Target, a redoxin domain-containing protein from Actinomycetes: IRGLHCPVCRKQLSELDKRLTDLREAGVGRVVAVSMESAERSAQLVEQWHLDNLPVAHGLSEEAARDWGLHLSHAIKDGEPDVFNEPGMFVLDQDGTLFWSSVASMPFGRPAVDDLIAGLRFVQKHDYPARGAA
Binder, the Fv of an antibody, heavy chain then light chain: VH: EVQLVQSGAEVKKPGASVKVSCKASGYTFTNFILYWVRQAPGQGLEWIGEIFPTFGAINFNEKFKSRATLTVDTSTSTAYLELSSLRSEDTAVYYCARSPENSYWGQGTLVTVSS VL: DIQMTQSPSSLSASVGDRVTITCKASQNVHGLLAWFQQKPGKAPKGLIYSANKLQSGVPSRFSGSGSGTDFTLTISSLQPEDFATYYCQQYGGQHPTFGQGTKVEIK

The predicted pose of the binder on its target:
């Protein structure tokens, strides 16, 4: 996620926080939100967004974000950090191998939670393999 | 085979810092979340925090976030816990472990804090 | 943080007994519940993850069940090597937490 300055991230994480049981039933283990935010701003995010269940990790490095293929942005207004990552979603299998990824250059165009759950249920029902590996 | 090998026992005075290492082998270090857990003598298990080595991202037990630092060195497949401002109640065996779905534990590192 | 309460705190049993240990969470953990075995002087060993999935190499006499806030570890026929302390752990909430432990002793 982009960070505390992002209302689209707030909406997405608030929905994920409420859907953890559905994700578990679709075959997902632990769901973790990750950002380049400091520990302090990450704690403010959890409190202000009322994330009662969803784990939130902080301190994503610029290098790690680039290594995972996340886009980075500079601030364009006073409420934004000097540099921060744009959104990405990564589904890993149990051995930690990448199964499914979605990366955006904008705060918009993220996988909808319902679509993610439906896709994961399809994968589970049909033993559908990871794609995009060519 | 998966192994997590921790640094040796430490004896520290109150107010000092300790840094415990956890060297991973037999698996792709960056693919798995690492937990740090401690156990005071005769007591139960207490989760300190976790690190996501591929991201360098951290999540702490709020009790420790002002005193604990979790880092990784991916080039050596090694994780570190540093705990500052040590008190006698910090005397414990400190473990690194992979998260429960892929559970493997280090041998433990005894840290003794005494004057 | 989610509080985990194990019952009983200790029990005495004989080889061959069926042993049941329960773990109650203060709120829903979304099925992300693990069980560990620890012998004196040793690191914990994972037994069960995701409430009911057996870790590789763990004997089939160990099983886990439960959902929501209430979880159970069962040992169907206790063996001499099973005398140990057992811990549950939730990893479904913001911060993983452990139960206080259940000591299983020889009767």
């Amino acid at each position: 996620i982009r960070g505390l300055h992002c209302p689209v991230c707030r909406k997405q994480l608030s929905e994920l926080d409420k859907r953890l049981t559905d994700l578990r039933e679709a075959g997902v283990g632990r769901v973790v939100a990750v950002s380049m935010e400091s520990a302090e701003r990450s704690a403010q995010l959890v409190e202000q967004w009322h994330l009662d269940n969803l784990p939130v990790a902080h301190g994503l490095s610029e290098e790690a974000a680039r290594d995972w293929g996340l886009h980075l942005s500079h601030a364009i207004k006073d409420g934004e950090p000097d540099v921060f990552n744009e959104p990405g979603m990564f589904v890993l299998d149990q051995d930690g191998t990448l199964f499914w990824s979605s990366v955006a250059s904008m705060p918009f165009g993220r996988p909808a939670v319902d679509d993610l759950i439906a896709g994961l249920r399809f994968v589970q029902k049909h033993d559908y393999p990871a794609r995009g590996a060519a | 085979e998966v192994q997590l090998v921790q640094s040796g026992a430490e004896v520290k005075k109150p107010g000092a810092s300790v840094k415990v290492s956890c060297k991973a082998s037999g698996y792709t270090f960056t693919n798995f979340i690492l937990y740090w857990v401690r156990q005071a003598p005769g007591q139960g298990l207490e989760w300190i925090g976790e690190i996501f080595p591929t991201f360098g991202a951290i999540n702490f037990n709020e009790k420790f976030k002002s005193r604990a630092t979790l880092t990784v060195d991916t080039s050596t497949s090694t994780a570190y816990l540093e705990l500052s401002s040590l008190r006698s109640e910090d005397t414990a065996v400190y473990y690194c472990a992979r998260s429960p779905e892929n559970s493997y534990w280090g041998q433990g590192t005894l840290v003794t804090v005494s004057s | 943080d989610i509080q985990m309460t194990q019952s009983p705190s200790s029990l005495s049993a004989s080889v061959g007994d069926r042993v049941t240990i329960t773990c109650k969470a203060s709120q829903n953990v979304h099925g992300l519940l693990a069980w560990f075995q620890q012998k004196p002087g040793k690191a914990p060993k994972g037994l069960i993850y995701s409430a009911n999935k057996l870790q590789s190499g763990v004997p089939s006499r160990f099983s886990g069940s439960g959902s929501g806030t209430d979880f159970t570890l069962t040992i169907s026929s206790l063996q001499p090597e099973d005398f140990a302390t057992y811990y549950c752990q939730q990893y479904g909430g913001q911060h993983p937490t452990f139960g206080q432990g259940t000591k299983v002793e020889i009767k």

Let us look at the site first. The antibody sits on a surface built from helix residues such as target Leu20, Arg24 and Trp68, strand residues such as target Val32, Ala57 and His58, and loops carrying target Arg30, Asn53, Gln94 and Asp95. It is a mixed surface: two arginines, some greasy patches, and a good deal of exposed backbone. Residues are counted straight along each chain, not by an antibody numbering scheme. Nothing here is measured in a laboratory; the structures are computed, and each effect is called from how a structure prediction model rates the interface. Each design is compared with the baseline, the best binder so far.

Problem: Light-chain Leu32, in CDR-L1, packs on target Arg24, Gly29 and Arg30. If we introduced Leu32Ile, should we expect the binder to improve?
Solution: No, a decline is predicted, and the baseline stands. Ile32 still packs on Arg24 and Gly29 but no longer on Arg30, and heavy-chain Asn31 loses its hydrogen bond to the backbone of Asp95. New backbone hydrogen bonds from light-chain Gly93 and Gln94 to Arg30 don't make up for this. The two side chains are equally greasy, so the difference in shape is the likely cause.

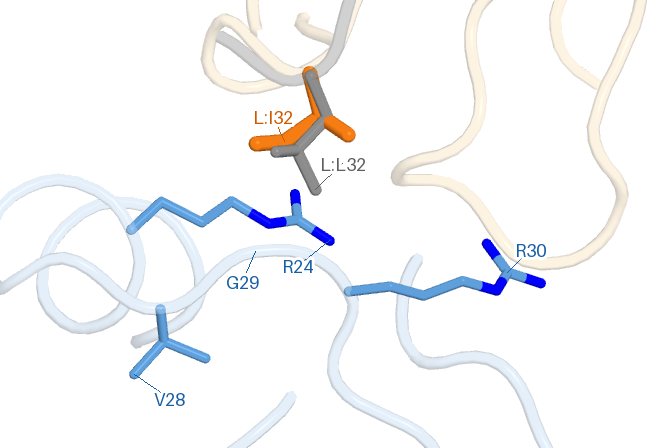
Light-chain Leu32Ile, with the old side chain in gray, the new one in orange, and target Arg24, Val28, Gly29 and Arg30 in blue. Dashes in these pictures mark polar contacts in a single prediction; the text follows the consensus of the predictions, so the two can differ.

Problem: Take Thr30Lys + Asn102Asp in the heavy chain with Pro96Trp in the light chain. Thr30 has no steady contact, the Asn102 side chain hydrogen-bonds to the backbone of target Gln94, and Pro96 packs on target Arg30. If all three were made, would binding to the target suffer?
Solution: Yes, and the predicted loss is large. The model no longer settles on a trustworthy arrangement, so there are no new contacts to read. Asp102 brings a negative charge and Trp96 a great deal of bulk, but the design cannot say which replacement does the harm.

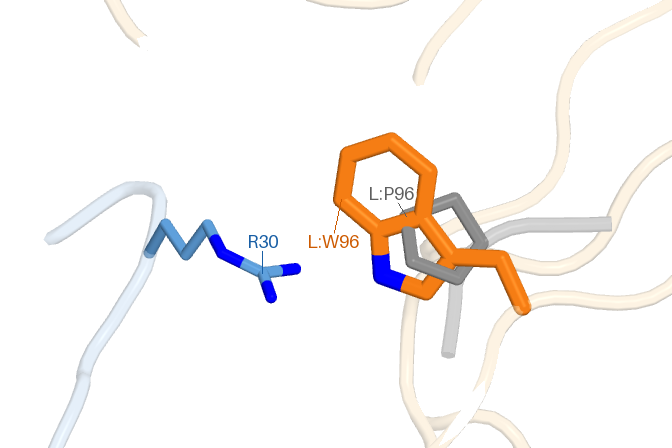
Light-chain Pro96Trp beside target Arg30.

Problem: Heavy-chain Glu50, in CDR-H2, forms a salt bridge with target Arg30. Is complex formation with the target favoured or disfavoured by Glu50Pro?
Solution: Disfavoured, strongly, according to the prediction. No reliable interface remains to inspect. Proline has no charge to offer Arg30, and losing that partner is the likely reason.

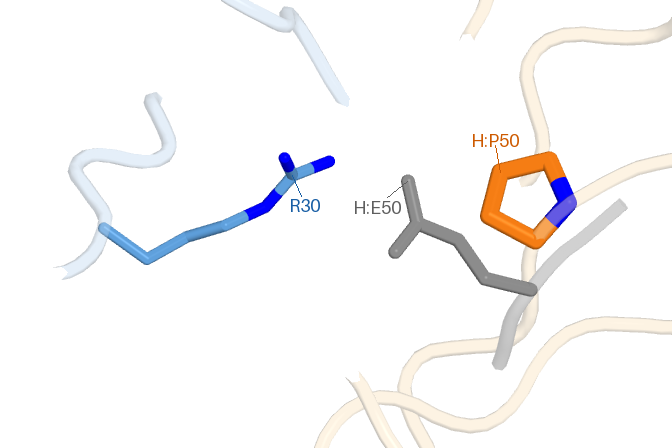
Heavy-chain Glu50Pro facing target Arg30.

Problem: Heavy-chain Phe55, also in CDR-H2, packs on target Leu60 and Trp68. Classify the effect of Phe55Glu on interface affinity: enhancing, neutral, or detrimental?
Solution: Detrimental, by a wide predicted margin. The modelled complex loses its definition. Probably a charged side chain is a poor substitute for a greasy ring beside leucine and tryptophan.

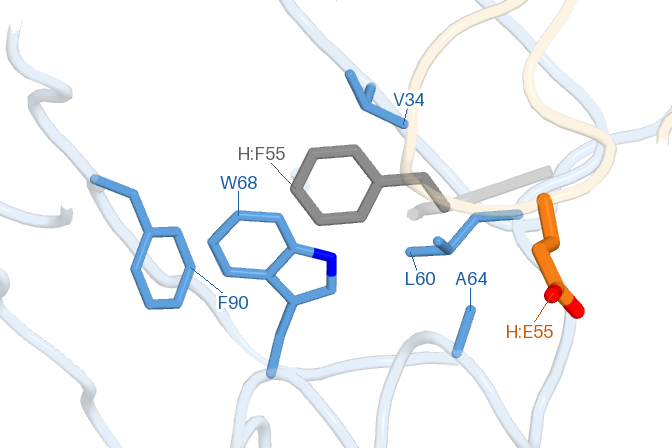
Heavy-chain Phe55Glu among target Val34, Leu60, Ala64, Trp68 and Phe90.

Problem: Now Phe52Met in the heavy chain joins Tyr91Glu + Gln94Tyr in the light chain. Phe52 packs on target Val32 and Ala57. Tyr91 gives a backbone hydrogen bond to target Arg30. Gln94 packs on target Asp52 and Asn53, bonds through its side chain to the backbone of Leu51, and pairs backbone to backbone with Asn53. Predict the consequence for target engagement.
Solution: Probably much weaker engagement. The model offers no dependable placement for the new side chains. Three contact points change at once, so the blame cannot be divided among them.

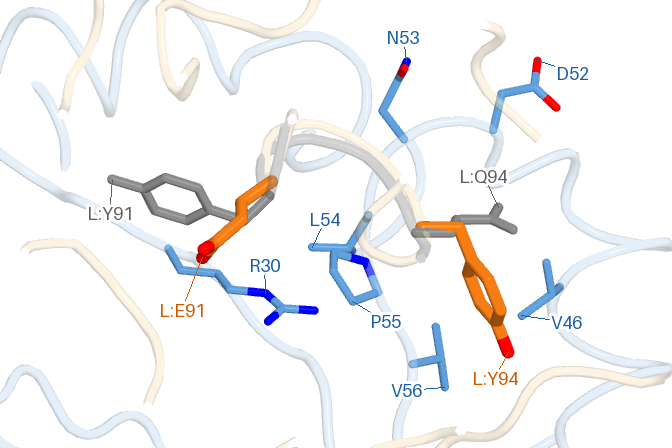
Light-chain Tyr91Glu and Gln94Tyr near target Arg30, Val46, Asp52, Asn53, Leu54, Pro55 and Val56.

Problem: Light-chain His30, in CDR-L1, packs on target Leu20 and Thr21 and hydrogen-bonds to Thr21. If we introduced His30Gln, should we expect the binder to improve?
Solution: No, expect a steep decline, the model says. The predicted interface becomes too uncertain to interpret. Glutamine can still hydrogen-bond but has no ring, so the ring's packing may be what is missed.

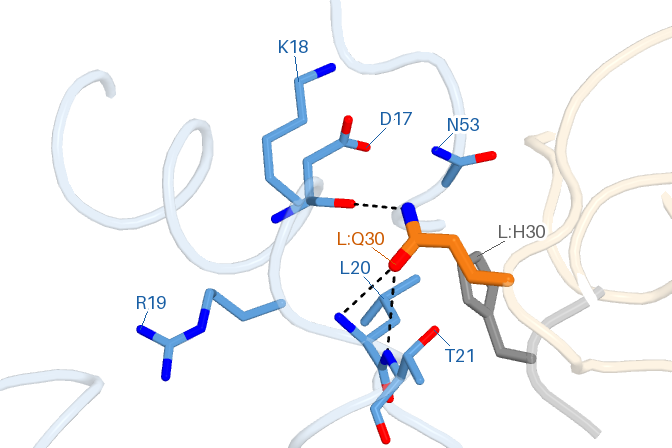
Light-chain His30Gln near target Asp17, Lys18, Arg19, Leu20, Thr21 and Asn53.

Problem: Return to heavy-chain Phe52, packed on target Val32 and Ala57, and change it alone. If Phe52His were made, would binding to the target suffer?
Solution: Yes, a clear loss is predicted, though the complex keeps its shape. His52 still packs on Val32 but gives up Ala57, while heavy-chain Tyr35 gains a hydrogen bond to Arg30. Histidine is smaller and more polar than phenylalanine, which likely suits this greasy pair less well.

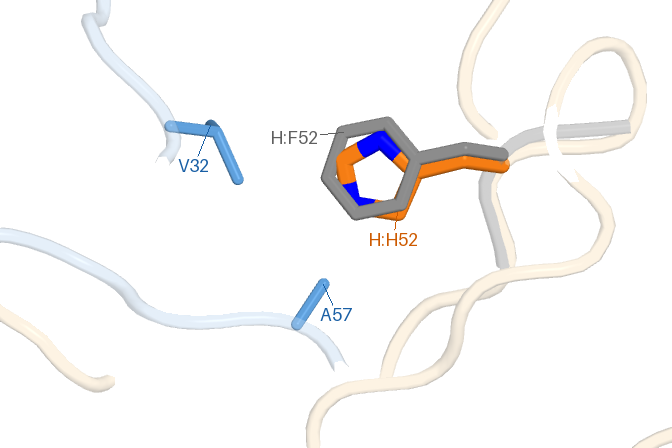
Heavy-chain Phe52His against target Val32 and Ala57.

Problem: Combine Ser99Glu + Asn102Asp in the heavy chain with His30Gln in the light chain. Ser99 has no steady contact, Asn102 holds the backbone of target Gln94, and His30 works on target Leu20 and Thr21. Is complex formation with the target favoured or disfavoured?
Solution: Disfavoured, and heavily, in the computed ranking. Again no firm arrangement emerges. His30Gln alone is already predicted to cost this much, so the two added acids need not be responsible, and their own effects stay unknown.

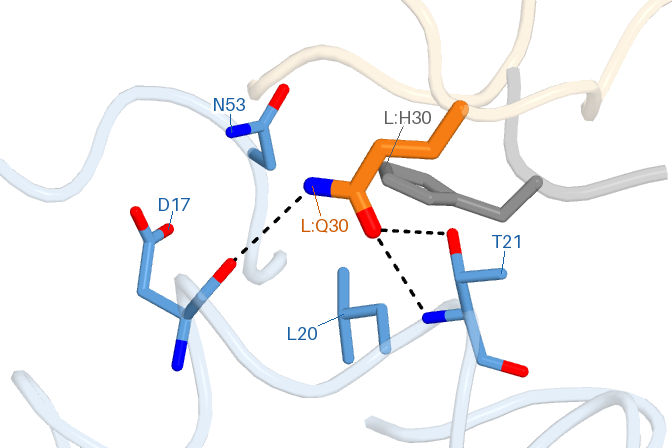
Light-chain His30Gln near target Asp17, Leu20, Thr21 and Asn53.

Problem: Next, Glu50Gly in the heavy chain with Gly92His + Gln94Ala in the light chain. Glu50 is the salt-bridge partner of target Arg30, Gly92 lies just within reach of target Leu20 and Asn53, and Gln94 bonds with the 51 to 53 stretch. Classify the effect on interface affinity: enhancing, neutral, or detrimental?
Solution: Detrimental, with a large predicted drop and no interface clear enough to describe. Glycine, like proline before it, cannot answer the charge of Arg30. That probably contributes, but the light-chain changes may too.

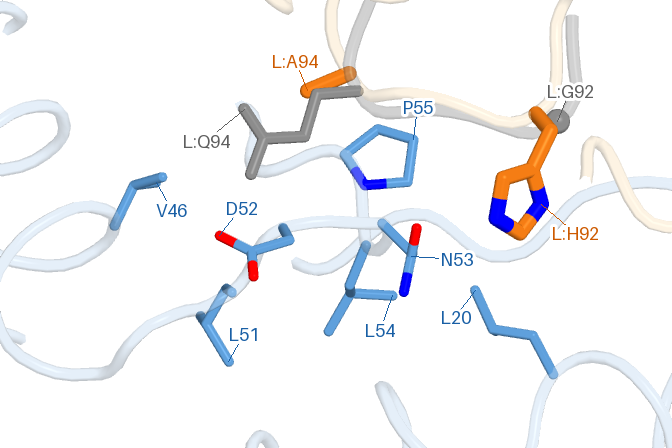
Light-chain Gly92His and Gln94Ala near target Leu20, Val46, Leu51, Asp52, Asn53, Leu54 and Pro55.

Problem: Consider Phe32Arg + Asn59Trp in the heavy chain with Asn28Leu in the light chain. Phe32 packs on target Asp95, Asn59 packs on target Ala57, and Asn28 only grazes target Thr21 and Asn53. Predict the consequence for target engagement.
Solution: Probably far weaker engagement. The model cannot place the new side chains with confidence. An arginine near Asp95 looks sensible by charge alone, yet it doesn't rescue this combination, and nothing here shows which replacement hurts.

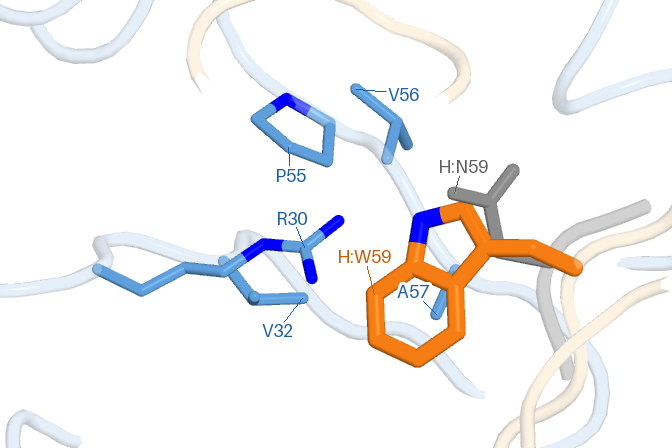
Heavy-chain Asn59Trp near target Arg30, Val32, Pro55, Val56 and Ala57.

Problem: Stay with the heavy chain for Phe32His + Gly56Asn + Glu101Val. Phe32 packs on target Asp95, Gly56 lies at the edge of target His58 and Gly59, and Glu101 gives a backbone hydrogen bond to target Gln94. If we introduced all three, should we expect the binder to improve?
Solution: No, a plain decline is predicted. His32 keeps its packing on Asp95 and Asn56 stays at the margin, but Val101 has no steady contact. Asn31 also loses its bond to Asp95, and Phe52 its packing on Val32 and Ala57, while Tyr35 gains a bond to Arg30. The lost contacts fit the decline without assigning it to one replacement.

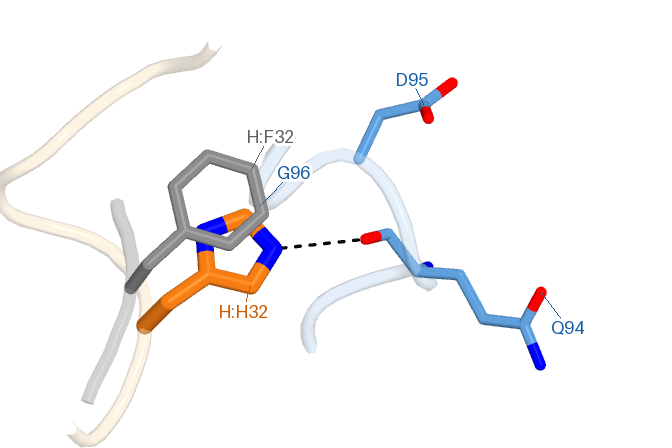
Heavy-chain Phe32His near target Gln94, Asp95 and Gly96.

Problem: Try Phe55Pro in the heavy chain with Ser50Asn + Gly93Asp in the light chain. Phe55 packs on target Leu60 and Trp68, Ser50 gives a backbone hydrogen bond to target Arg24, and Gly93 skirts target Arg30, Asn53 and Pro55. If these were made, would binding to the target suffer?
Solution: Yes, severely, by prediction, with no settled interface left. Proline is uncharged but lacks the large ring of Phe55. That loss is a plausible contributor, not a proven one, given the company it keeps.

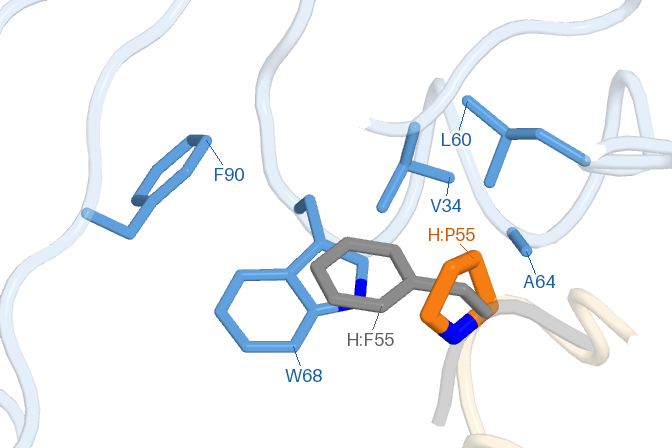
Heavy-chain Phe55Pro among target Val34, Leu60, Ala64, Trp68 and Phe90.

Problem: Here are Ala57Val + Asn102Glu in the heavy chain and Tyr91Thr in the light chain. The binder's Ala57 lies lightly against target residues 57 to 60 and Val34, Asn102 holds the backbone of target Gln94, and Tyr91 gives a backbone hydrogen bond to target Arg30. Is complex formation with the target favoured or disfavoured?
Solution: Disfavoured, with a large predicted penalty. The new contacts cannot be read reliably, and the three effects cannot be separated.

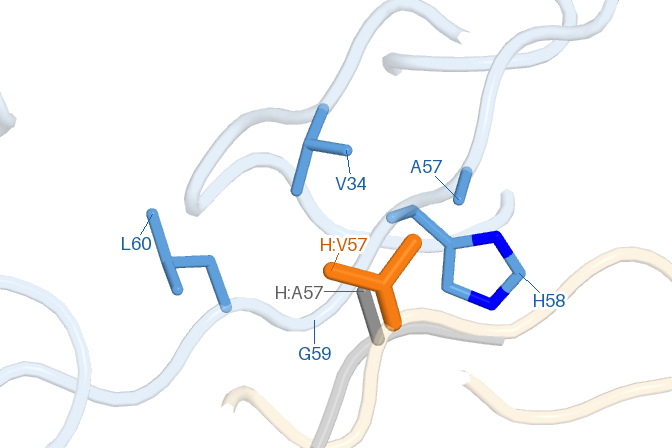
Heavy-chain Ala57Val, laid onto the earlier design's pose, near target Val34, Ala57, His58, Gly59 and Leu60.

Problem: Heavy-chain Thr54, in CDR-H2, packs on target Trp68 and hydrogen-bonds to it. Classify the effect of Thr54Ser on interface affinity: enhancing, neutral, or detrimental?
Solution: Enhancing, the model predicts, so Ser54 joins the baseline. Ser54 still packs on Trp68, and the hydrogen bond now comes from its backbone. Serine is slightly smaller, which may ease the fit, but the contacts change too little to explain the gain firmly.

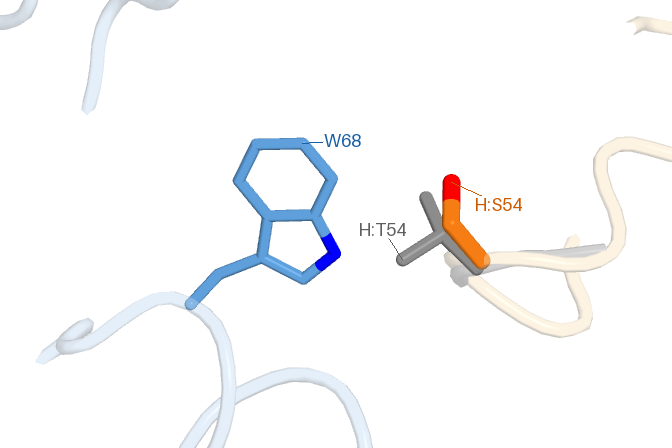
Heavy-chain Thr54Ser beside target Trp68.

Problem: On the Ser54 baseline, take Asn31Lys in the heavy chain with Ser50Glu + Pro96Gln in the light chain. The Asn31 side chain bonds to the backbone of target Asp95 and packs on Gly96, Ser50 now hardly meets target Arg24, and Pro96 packs on target Arg30. Predict the consequence for target engagement.
Solution: Probably stronger engagement, so all three join Ser54 in the baseline. Lys31 keeps Gly96 and gains a hydrogen bond to Thr97. Glu50 packs on Arg24 and forms a salt bridge with it, while light-chain Lys53 no longer crowds that arginine with like charge. Gln96 merely grazes Arg30. Pairing opposite charges at Arg24 is a likely help, though the replacements are not tested apart.

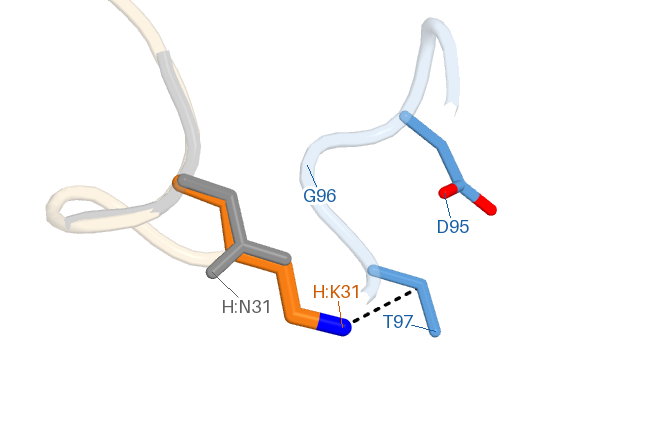
Heavy-chain Asn31Lys near target Asp95, Gly96 and Thr97.

Problem: Heavy-chain Asn102, in CDR-H3, uses its side chain to hydrogen-bond to the backbone of target Gln94. If we introduced Asn102Phe alone, should we expect the binder to improve?
Solution: No, expect a large decline, by the model's reckoning. Phe102 finds no steady contact. Also gone are the bonds from Lys31 to Thr97, from the Glu101 backbone to Gln94, and from the light-chain His30 backbone to Arg24. Phenylalanine's side chain cannot hydrogen-bond, which probably explains the loss at Gln94.

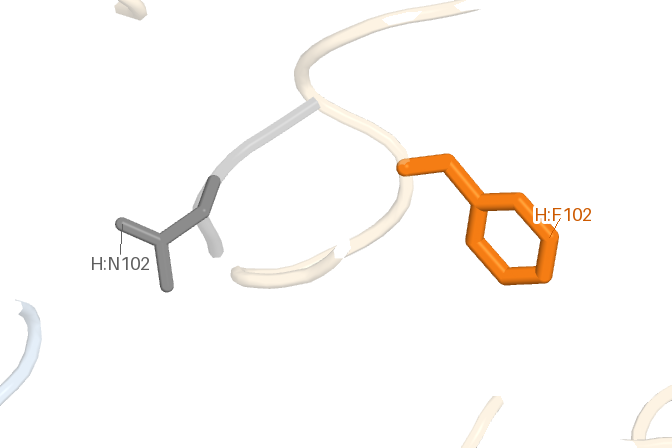
Heavy-chain Asn102Phe, with the old binder laid onto the new pose and no target residue close enough to be drawn.

Problem: Finally, Ser54Arg in the heavy chain with His30Tyr + Gln94Lys in the light chain. Ser54 packs on target Trp68 and gives it a backbone hydrogen bond. His30 packs on target Leu20 and bonds to Thr21 and Arg24. Gln94 packs on target Pro55 and bonds to the backbone of Val56. If all were made, would binding to the target suffer?
Solution: Yes, a clear loss is predicted, and the baseline stays. Yet Arg54 keeps its Trp68 contacts and adds a bond to the backbone of Gly96, Tyr30 packs on Leu20, Thr21 and Arg24, and Lys94 shifts to Leu51, Asp52 and Asn53. Light-chain Glu50 does lose its packing on Arg24, but the contacts as a whole don't explain the decline.

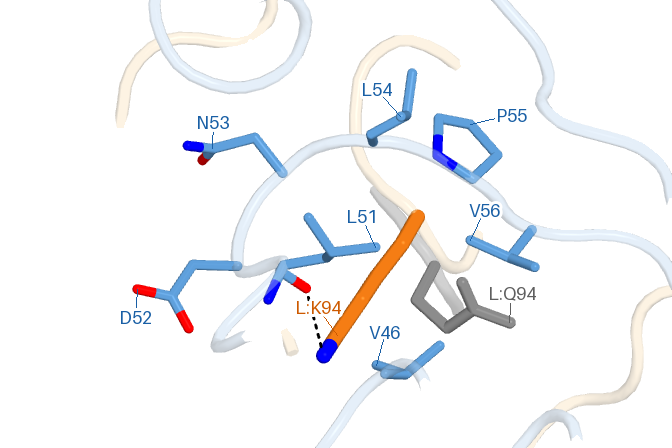
Light-chain Gln94Lys near target Val46, Leu51, Asp52, Asn53, Leu54, Pro55 and Val56.

The best design overall therefore carries heavy-chain Asn31Lys + Thr54Ser and light-chain Ser50Glu + Pro96Gln, and is predicted to be far better than the start: VH: EVQLVQSGAEVKKPGASVKVSCKASGYTFTKFILYWVRQAPGQGLEWIGEIFPSFGAINFNEKFKSRATLTVDTSTSTAYLELSSLRSEDTAVYYCARSPENSYWGQGTLVTVSS VL: DIQMTQSPSSLSASVGDRVTITCKASQNVHGLLAWFQQKPGKAPKGLIYEANKLQSGVPSRFSGSGSGTDFTLTISSLQPEDFATYYCQQYGGQHQTFGQGTKVEIK

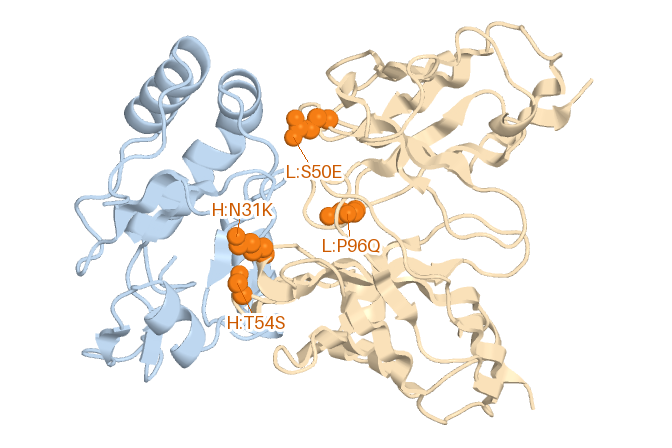
The whole final complex, with the target in pale blue, the binder in pale orange, and the side chains that differ from the start as orange spheres.

What does this target want from a binder? The predictions favor acids facing its two arginines: heavy-chain Glu50 for Arg30, where proline alone costs heavily, and probably light-chain Glu50 for Arg24, though that gain arrives with two other changes. They favor large greasy rings at heavy-chain Phe52 and Phe55, against Val32, Ala57, Leu60 and Trp68; histidine at 52 and glutamate at 55 both lose ground when tested alone. Beside Trp68, heavy-chain position 54 seems to prefer a small residue such as serine.

Heavy-chain position 102 wants asparagine: phenylalanine alone is costly, and both acids appear only in combinations that fail. In the light chain, keep His30 and Leu32, since glutamine and isoleucine are each predicted to hurt on their own, and tyrosine at 30 is seen only in a losing group. Light-chain Gln94 is best left alone for now, as tyrosine, alanine and lysine all occur in declining combinations, none tested singly. Lysine at heavy-chain 31 and glutamine at light-chain 96 look welcome, but only as part of the group that brings them in. Above all, avoid trading a matched charge or a buried ring for something merely different.